# Mutating a helical minibinder against a YCII-related protein

The target was a YCII-related domain-containing protein from Pseudomonadota, and the sequence used may represent one domain of it.

Target sequence: MLYASFARVRPDKVDKLQAWLAELMRRRAEVLESFRQEGTREEQAYLLPDGQGFVLVHITDADDSDQANAAYETSSLPIDIEHHAMLEECLAERLPLRPSYRCTAAGD

Starting minibinder, 85 residues: SKEEIEKNKEEIERLSREIIDLLIEIVALQRANPNKEASEALRAVIDLMADIVEFAKNPTPESIEELKEIIEELKEIRDKLRALQ

Structure prediction before any mutation:
Amino acid sequence: MLYASFARVRPDKVDKLQAWLAELMRRRAEVLESFRQEGTREEQAYLLPDGQGFVLVHITDADDSDQANAAYETSSLPIDIEHHAMLEECLAERLPLRPSYRCTAAGD
Amino acid sequence: SKEEIEKNKEEIERLSREIIDLLIEIVALQRANPNKEASEALRAVIDLMADIVEFAKNPTPESIEELKEIIEELKEIRDKLRALQ
């Protein structure tokens, strides 16, 4: 299943975030260990300018996005700890997903 | 010229903002109803991302035209997903 999220990048942190994304590319073995914990097959990140700065478009292919996020949130792997800290430093606000319609008959 | 490059950069930023709004809605629509058609639409959008980024960083008239074409394609996907809701 493909999942996507959007976040605004702090204006003075764009280069730093881009350098971190390049660092993830170099640390493939550690990234794959994190993927095994998450059930993730693929991760992609894109930076798009919008006149007010950059938006990070983050895409994952995983069996279960909620399970993958939970594993990432509780991970003690050094690369995941560094990733958390980098995103906290470099990202401003998340851009909310706003469906045209949503109706739920049962609480889940 | 510097003035021409700046005008193209401003237009690309406007188009990129429109693209981001379309992407957000498409993802929200897919997440609200994650059927096969919606998941295929999201894959098609993701396959465009590398082109979008490449055109957005090259402030030329050609990149502007390519981004406008991508916007029309994203609008068709968005409208199809709205109809499936």

The target's site was a largely hydrophobic face of β-strands, including Leu2, Ala4, Phe6, Tyr46, Leu48, Pro49, Val55, Val57 and Ile59. Loops bearing Asp50 and Gly51, and Leu95 through Arg98, bordered it. The binder met this surface with its first two helices.

Each design was made by mutating the best design so far and was then compared with it. All structures and outcomes were computed predictions, and none was tested by experiment.

## 1. R17G

Arg17, in the binder's first helix, lay against the target's Asp50 and hydrogen-bonded to its backbone. Replacing it with glycine was expected to enhance affinity greatly, and the mutation was kept. Gly17 only grazed target Pro49 and Asp50, so new contacts did not explain the gain. Removing a long side chain may have relieved crowding beside the loop.

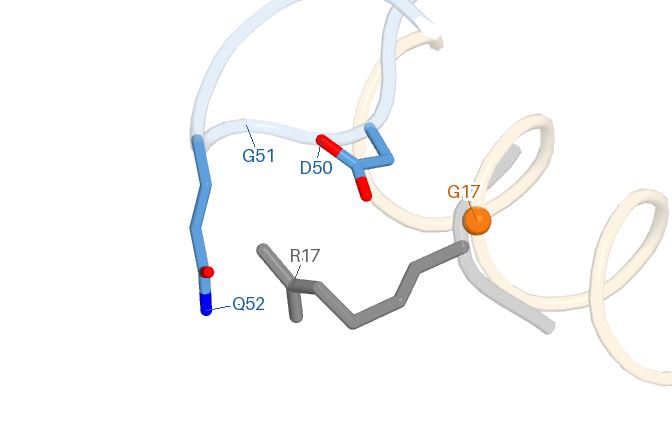
R17G beside target Asp50, Gly51 and Gln52, with the old side chain in gray, the new residue in orange and target residues in blue. Each close-up shows one of several predicted models, with close polar atoms joined by dashes; a bond that most other predictions lack is treated as absent in the text.

## 2. E13V, I24G and R43A

Binder Glu13 touched target Gly51, Ile24 sat against target Phe6, Leu95 and Leu97, and Arg43 met target Leu2. The modelled interface deteriorated sharply, and the binder could not be placed reliably. Stripping the side chain from position 24 probably left a hydrophobic patch uncovered, although the other mutations may have contributed.

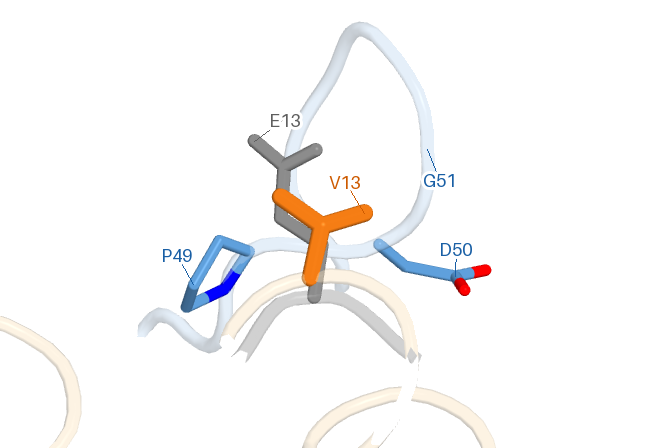
E13V near target Pro49, Asp50 and Gly51.

## 3. V53P

Val53, in the binder's second helix, rested on the target's Tyr46 and Leu48. Proline was computed to be unfavorable. It retained only the Tyr46 contact, while binder Met49 gained one with target Ile59. Proline lacks the amide hydrogen needed for helical hydrogen bonding, so backbone strain was a plausible cause.

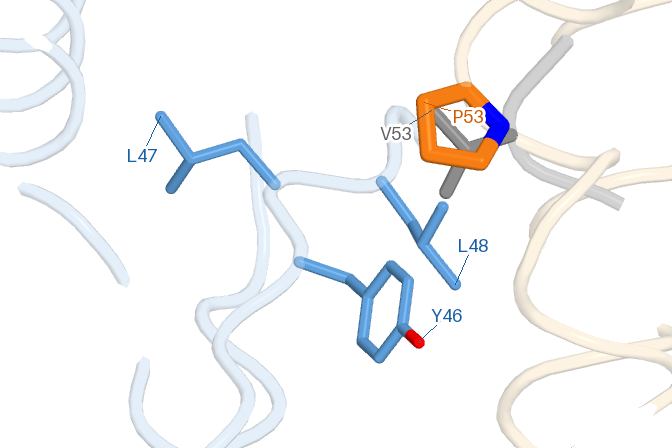
V53P with target Tyr46, Leu47 and Leu48.

## 4. E13K, G17R and I24A

The binder's Glu13 and Gly17 bordered the target's Asp50 loop, while its Ile24 covered target Phe6, Leu95 and Leu97. This combination was expected to reduce affinity severely, and no dependable binding arrangement emerged. It reversed the favorable glycine mutation and again shortened side chain 24, either of which could have been costly.

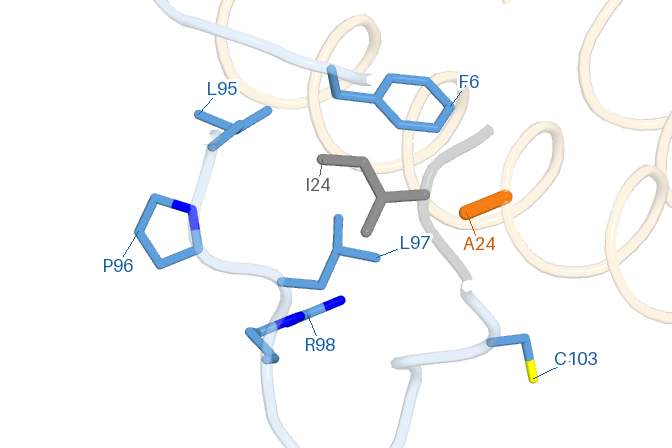
I24A facing target Phe6, Leu95 and Leu97.

## 5. E13M and L23Q

In the first helix, Glu13 contacted target Gly51 and Leu23 leaned on target Phe6. With both replaced, the modelled interface deteriorated. Met13 reached target Asp50, and Gln23 remained against Phe6. A polar amide was probably a poorer partner than leucine for that ring, though the two effects were not separated.

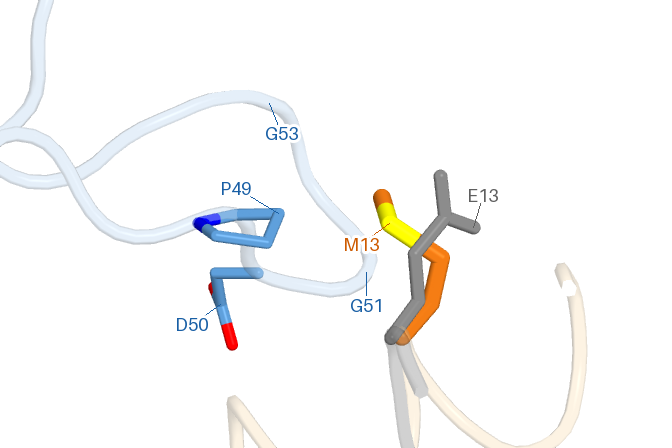
E13M alongside target Pro49, Asp50 and Gly51.

## 6. R31L, M49V and A56F

Binder Arg31 brushed target Ala4 and Leu97, Met49 spanned target Tyr46, Leu48 and Val57, and Ala56 met target Pro49. The mutations were computed to be strongly unfavorable. Val49 reached only Tyr46, Phe56 stayed on Pro49, and Leu31 skimmed Leu97. Binder Ile24 and Ala28 both lost their hold on Leu97, suggesting that the altered side-chain sizes had shifted the helices.

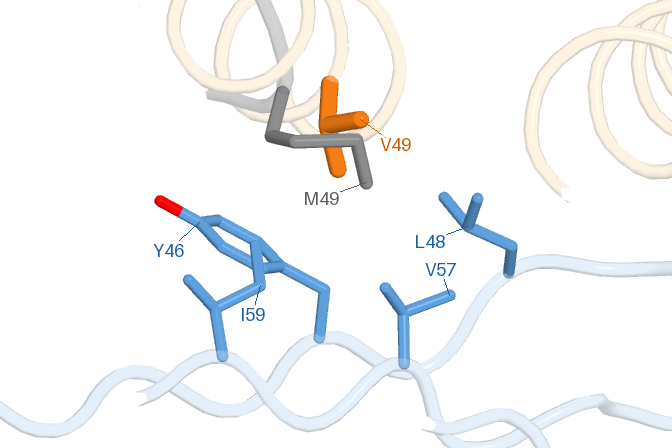
M49V opposite target Tyr46, Leu48, Val57 and Ile59.

## 7. E13Y and A28Q

Glu13 and Ala28 of the binder touched the target's Gly51 and Leu97, respectively. Mutating both was expected to reduce affinity markedly. Yet Tyr13 spread across target Pro49, Asp50 and Gly51, and Gln28 still met Leu97. The contacts offered no clear explanation, although either larger side chain might have crowded its loop.

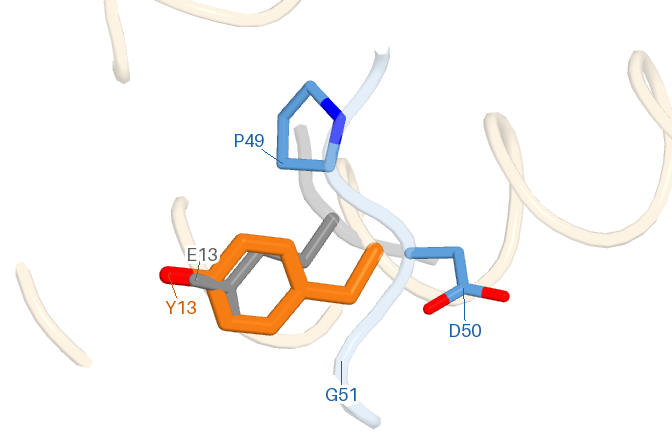
E13Y at target Pro49, Asp50 and Gly51.

## 8. L42I, I46M and A50L

Along the second helix, Leu42 touched target Leu2, Ile46 bridged target Leu2 and Ile59, and Ala50 scarcely reached target Tyr46. The modelled interface deteriorated substantially. Ile42 and Met46 kept the same partners and Leu50 engaged Tyr46, but binder Ala56 parted from target Pro49. Added bulk may have propped the helix away from the strands.

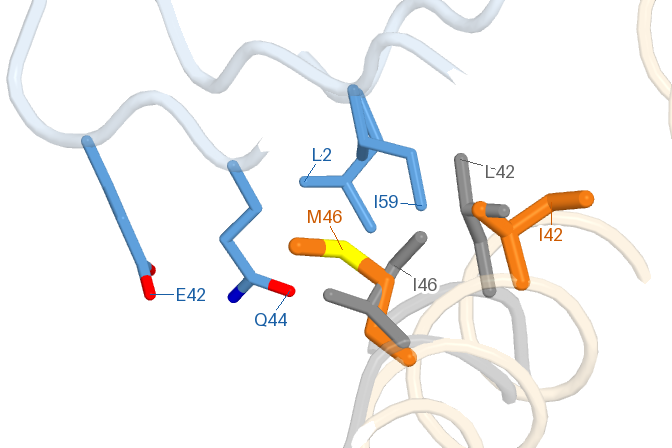
I46M and L42I with target Leu2, Glu42, Gln44 and Ile59.

## 9. M49L

The binder's Met49 lay across target Tyr46, Leu48 and Val57. Leucine left predicted affinity essentially unchanged, and methionine was retained. Leu49 kept Tyr46 and exchanged the other partners for target Ile59, apparently an even trade between hydrophobic side chains of similar size.

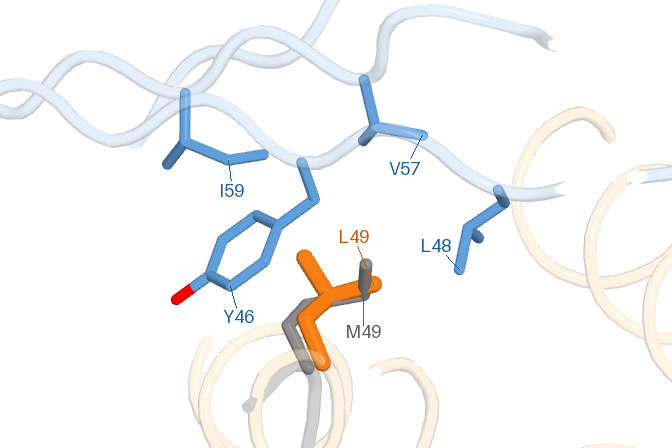
M49L among target Tyr46, Leu48, Val57 and Ile59.

## 10. L23R and I24N

Binder Leu23 and Ile24 shared the target's Phe6, with Ile24 extending to its Leu95 and Leu97. The pair of mutations was computed to be highly unfavorable, leaving the binder's position uncertain. Charged and polar groups shed water at a cost, which this hydrophobic patch probably could not repay.

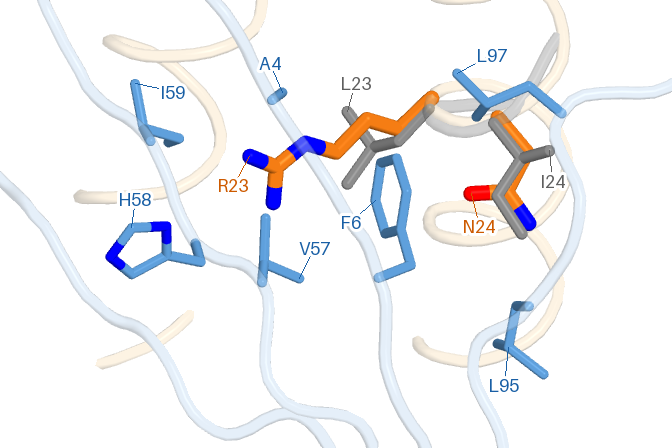
I24N and L23R, overlaid on the earlier design's pose, near target Phe6, Leu95 and Leu97.

## 11. G17Q, V27N and L42V

Binder Gly17 lightly touched target Pro49 and Asp50, Val27 nestled among target Ala4, Phe6 and Leu97, and Leu42 met target Leu2. A large reduction in affinity was expected, and no trustworthy complex was obtained. Polarity at 27, renewed bulk at 17 and a shorter reach at 42 were all possible causes.

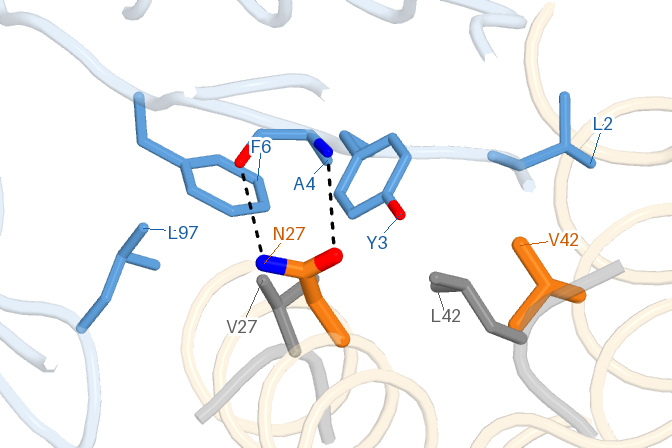
V27N and L42V with target Leu2, Ala4, Phe6 and Leu97.

## 12. E13D, E25N and M49Q

Binder Glu13 met target Gly51, Glu25 grazed target Ser100, and Met49 covered target Tyr46, Leu48 and Val57. Here the modelled interface deteriorated drastically, and new contacts could not be assigned. Since leucine had been tolerated at 49, glutamine's polarity was a reasonable but unproven suspect.

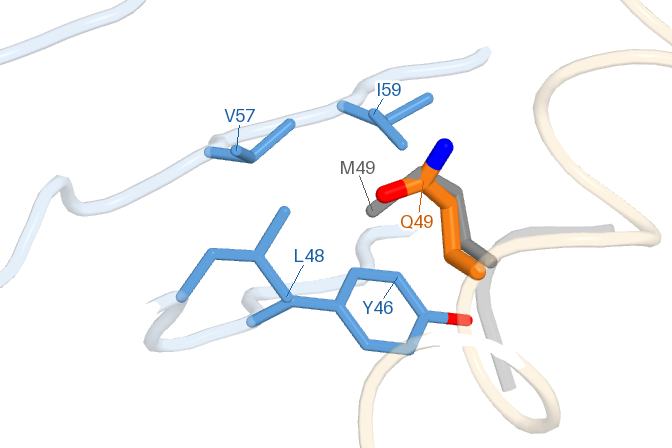
M49Q near target Tyr46, Leu48, Val57 and Ile59.

## 13. E13I and V53K

Binder Glu13 adjoined target Gly51, and Val53 contacted target Tyr46 and Leu48. The modelled interface improved, making this the best design so far. Ile13 settled against target Asp50 and Lys53 touched only Tyr46, while binder Ala56 eased away from target Pro49.

Removing a negative charge near Asp50 may have helped, as may laying lysine's hydrocarbon stem along a tyrosine ring, but neither mutation was tested alone. Lysine, like proline earlier, gave up Leu48, which suggested that proline's penalty had come from the backbone.

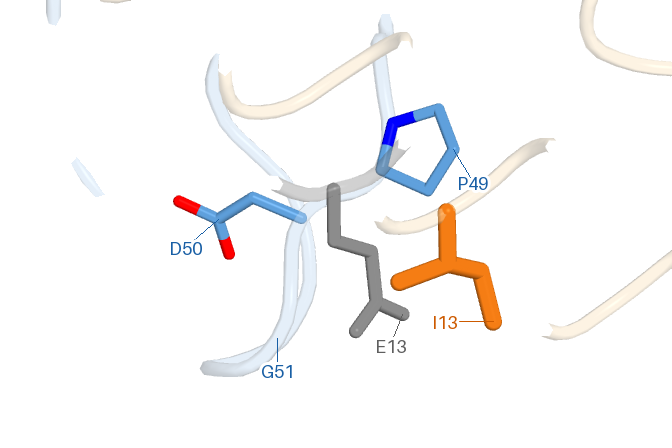
E13I next to target Pro49, Asp50 and Gly51.

## 14. L23Y and A56P

Binder Leu23 rested on target Phe6, and Ala56 now only brushed target Pro49. Their replacement was computed to be very unfavorable, with no reliable placement of the binder. Tyrosine may have been too large for the space, and proline may have distorted the second helix.

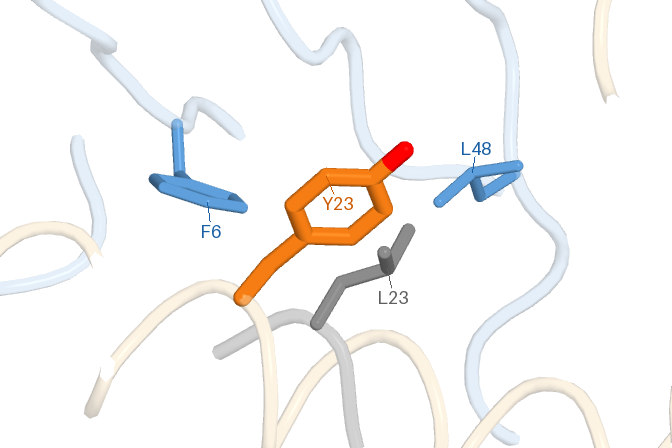
L23Y beside target Phe6 and Leu48.

## 15. S16N, A32V and A50G

Binder Ser16 lay against target Pro49 and hydrogen-bonded to its backbone. Ala32 had no consistent partner, and Ala50 skimmed target Tyr46. Together the mutations were expected to reduce affinity greatly. Asn16 kept the hydrogen bond but lost the close packing, Val32 and Gly50 added no contacts, and binder Ile20 gained target Asp50. A poorer fit at 16 was possible, as was weaker helix formation, since valine and glycine favor helices less than alanine does.

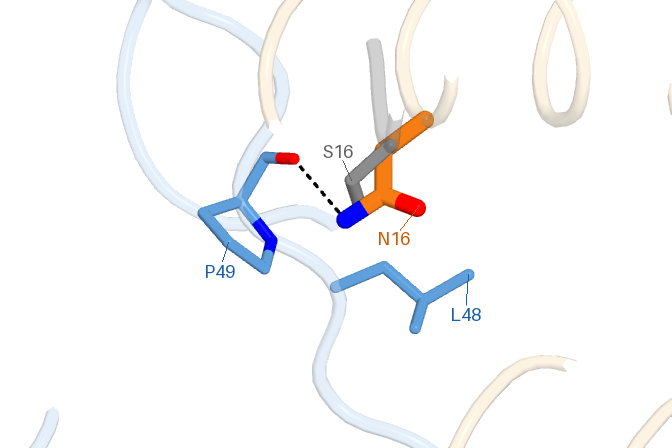
S16N with target Leu48 and Pro49.

## 16. L23V

The binder's Leu23, partner of target Phe6, was now mutated alone. The modelled interface deteriorated sharply. Val23 still touched Phe6, so the contact alone did not account for the result. Shorter, β-branched valine probably fitted the ring less closely and suited the helix less well.

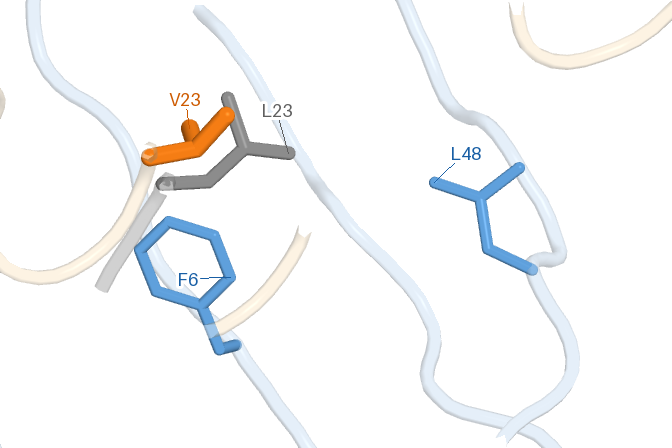
L23V facing target Phe6 and Leu48.

## 17. I24M, S39N and I46V

Binder Ile24 contacted target Phe6, Leu95 and Leu97, Ser39 had no lasting partner, and Ile46 met target Leu2 and Ile59. This design was expected to enhance affinity, and all three mutations were carried forward. Met24 and Val46 preserved those contacts, and Asn39 just reached target Met1. Flexible methionine and smaller valine may have let the helices seat more comfortably, though no single mutation could be credited.

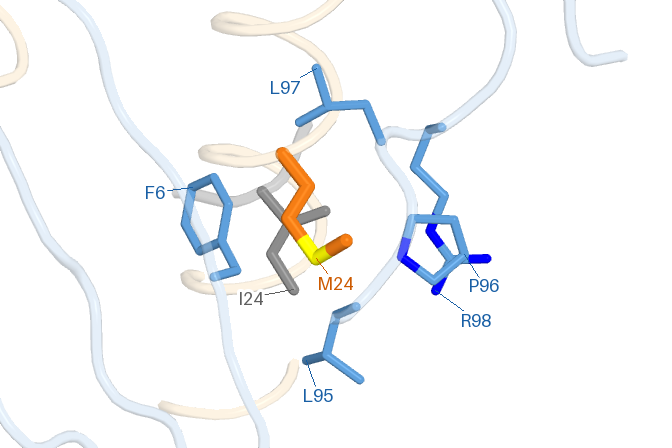
I24M against target Phe6, Leu95 and Leu97.

## 18. V46A

Val46 of the binder bridged target Leu2 and Ile59. Alanine was computed to be roughly neutral and was not adopted. Ala46 kept only Ile59, but binder Gln30 and Asn39 formed hydrogen bonds to the Leu2 backbone, and Asn39 closed against target Met1. These gains may have offset the lost packing.

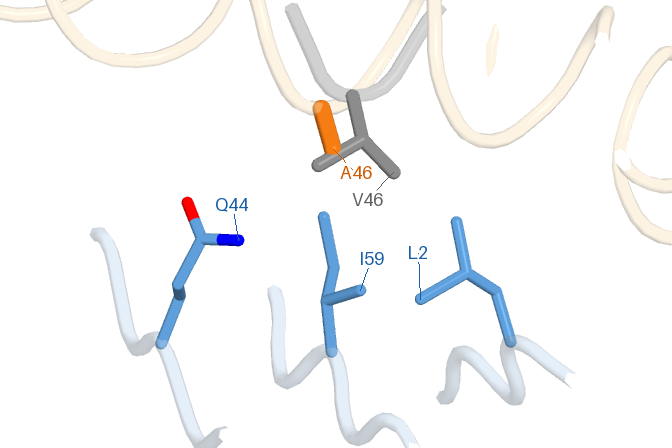
V46A near target Leu2, Gln44 and Ile59.

## The final design

The best design overall came from design 17 and carried E13I, R17G, I24M, S39N, I46V and V53K. Its interface was predicted with confidence and was computed to be far more favorable than the starting one.

Final sequence: SKEEIEKNKEEIIRLSGEIIDLLMEIVALQRANPNKEANEALRAVVDLMADIKEFAKNPTPESIEELKEIIEELKEIRDKLRALQ

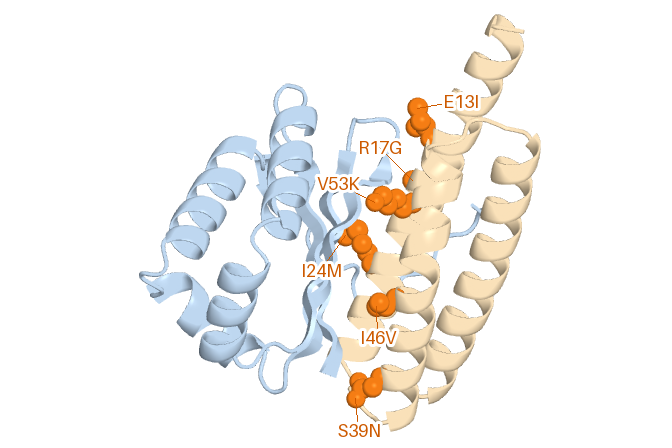
The final complex, with the target in pale blue, the binder in pale orange and side chains that differ from the start as orange spheres.

## What this target wants from a binder

The predictions favored a closely fitted hydrophobic face. On the first helix, Ile20 covered target Leu48 and Val55, while Leu23, Met24, Val27 and Ala28 covered the patch around target Phe6 and Leu97. Leucine was preferred at 23, where even valine was costly, and isoleucine or methionine served at 24.

On the second helix, Leu42 and Val46 met target Leu2, and Ile52 met target Leu48. Binder position 46 accepted a side chain as small as alanine, and position 49 accepted methionine or leucine against target Tyr46.

Beside the target's Asp50 loop, the predictions favored glycine at binder position 17, the only gain traced to a single mutation, with Ser16 hydrogen-bonded to the backbone of target Pro49. Isoleucine at 13 and lysine at 53 were favored as a pair.

They disfavored proline in the second helix, and every design that put a polar residue at 23, 24, 27 or 49, a very small one at 24, or a bulky one at 28 or 50, although most of that evidence came from combined mutations. Side-chain shape and chemistry appeared to matter more to predicted affinity than simply touching more of the target.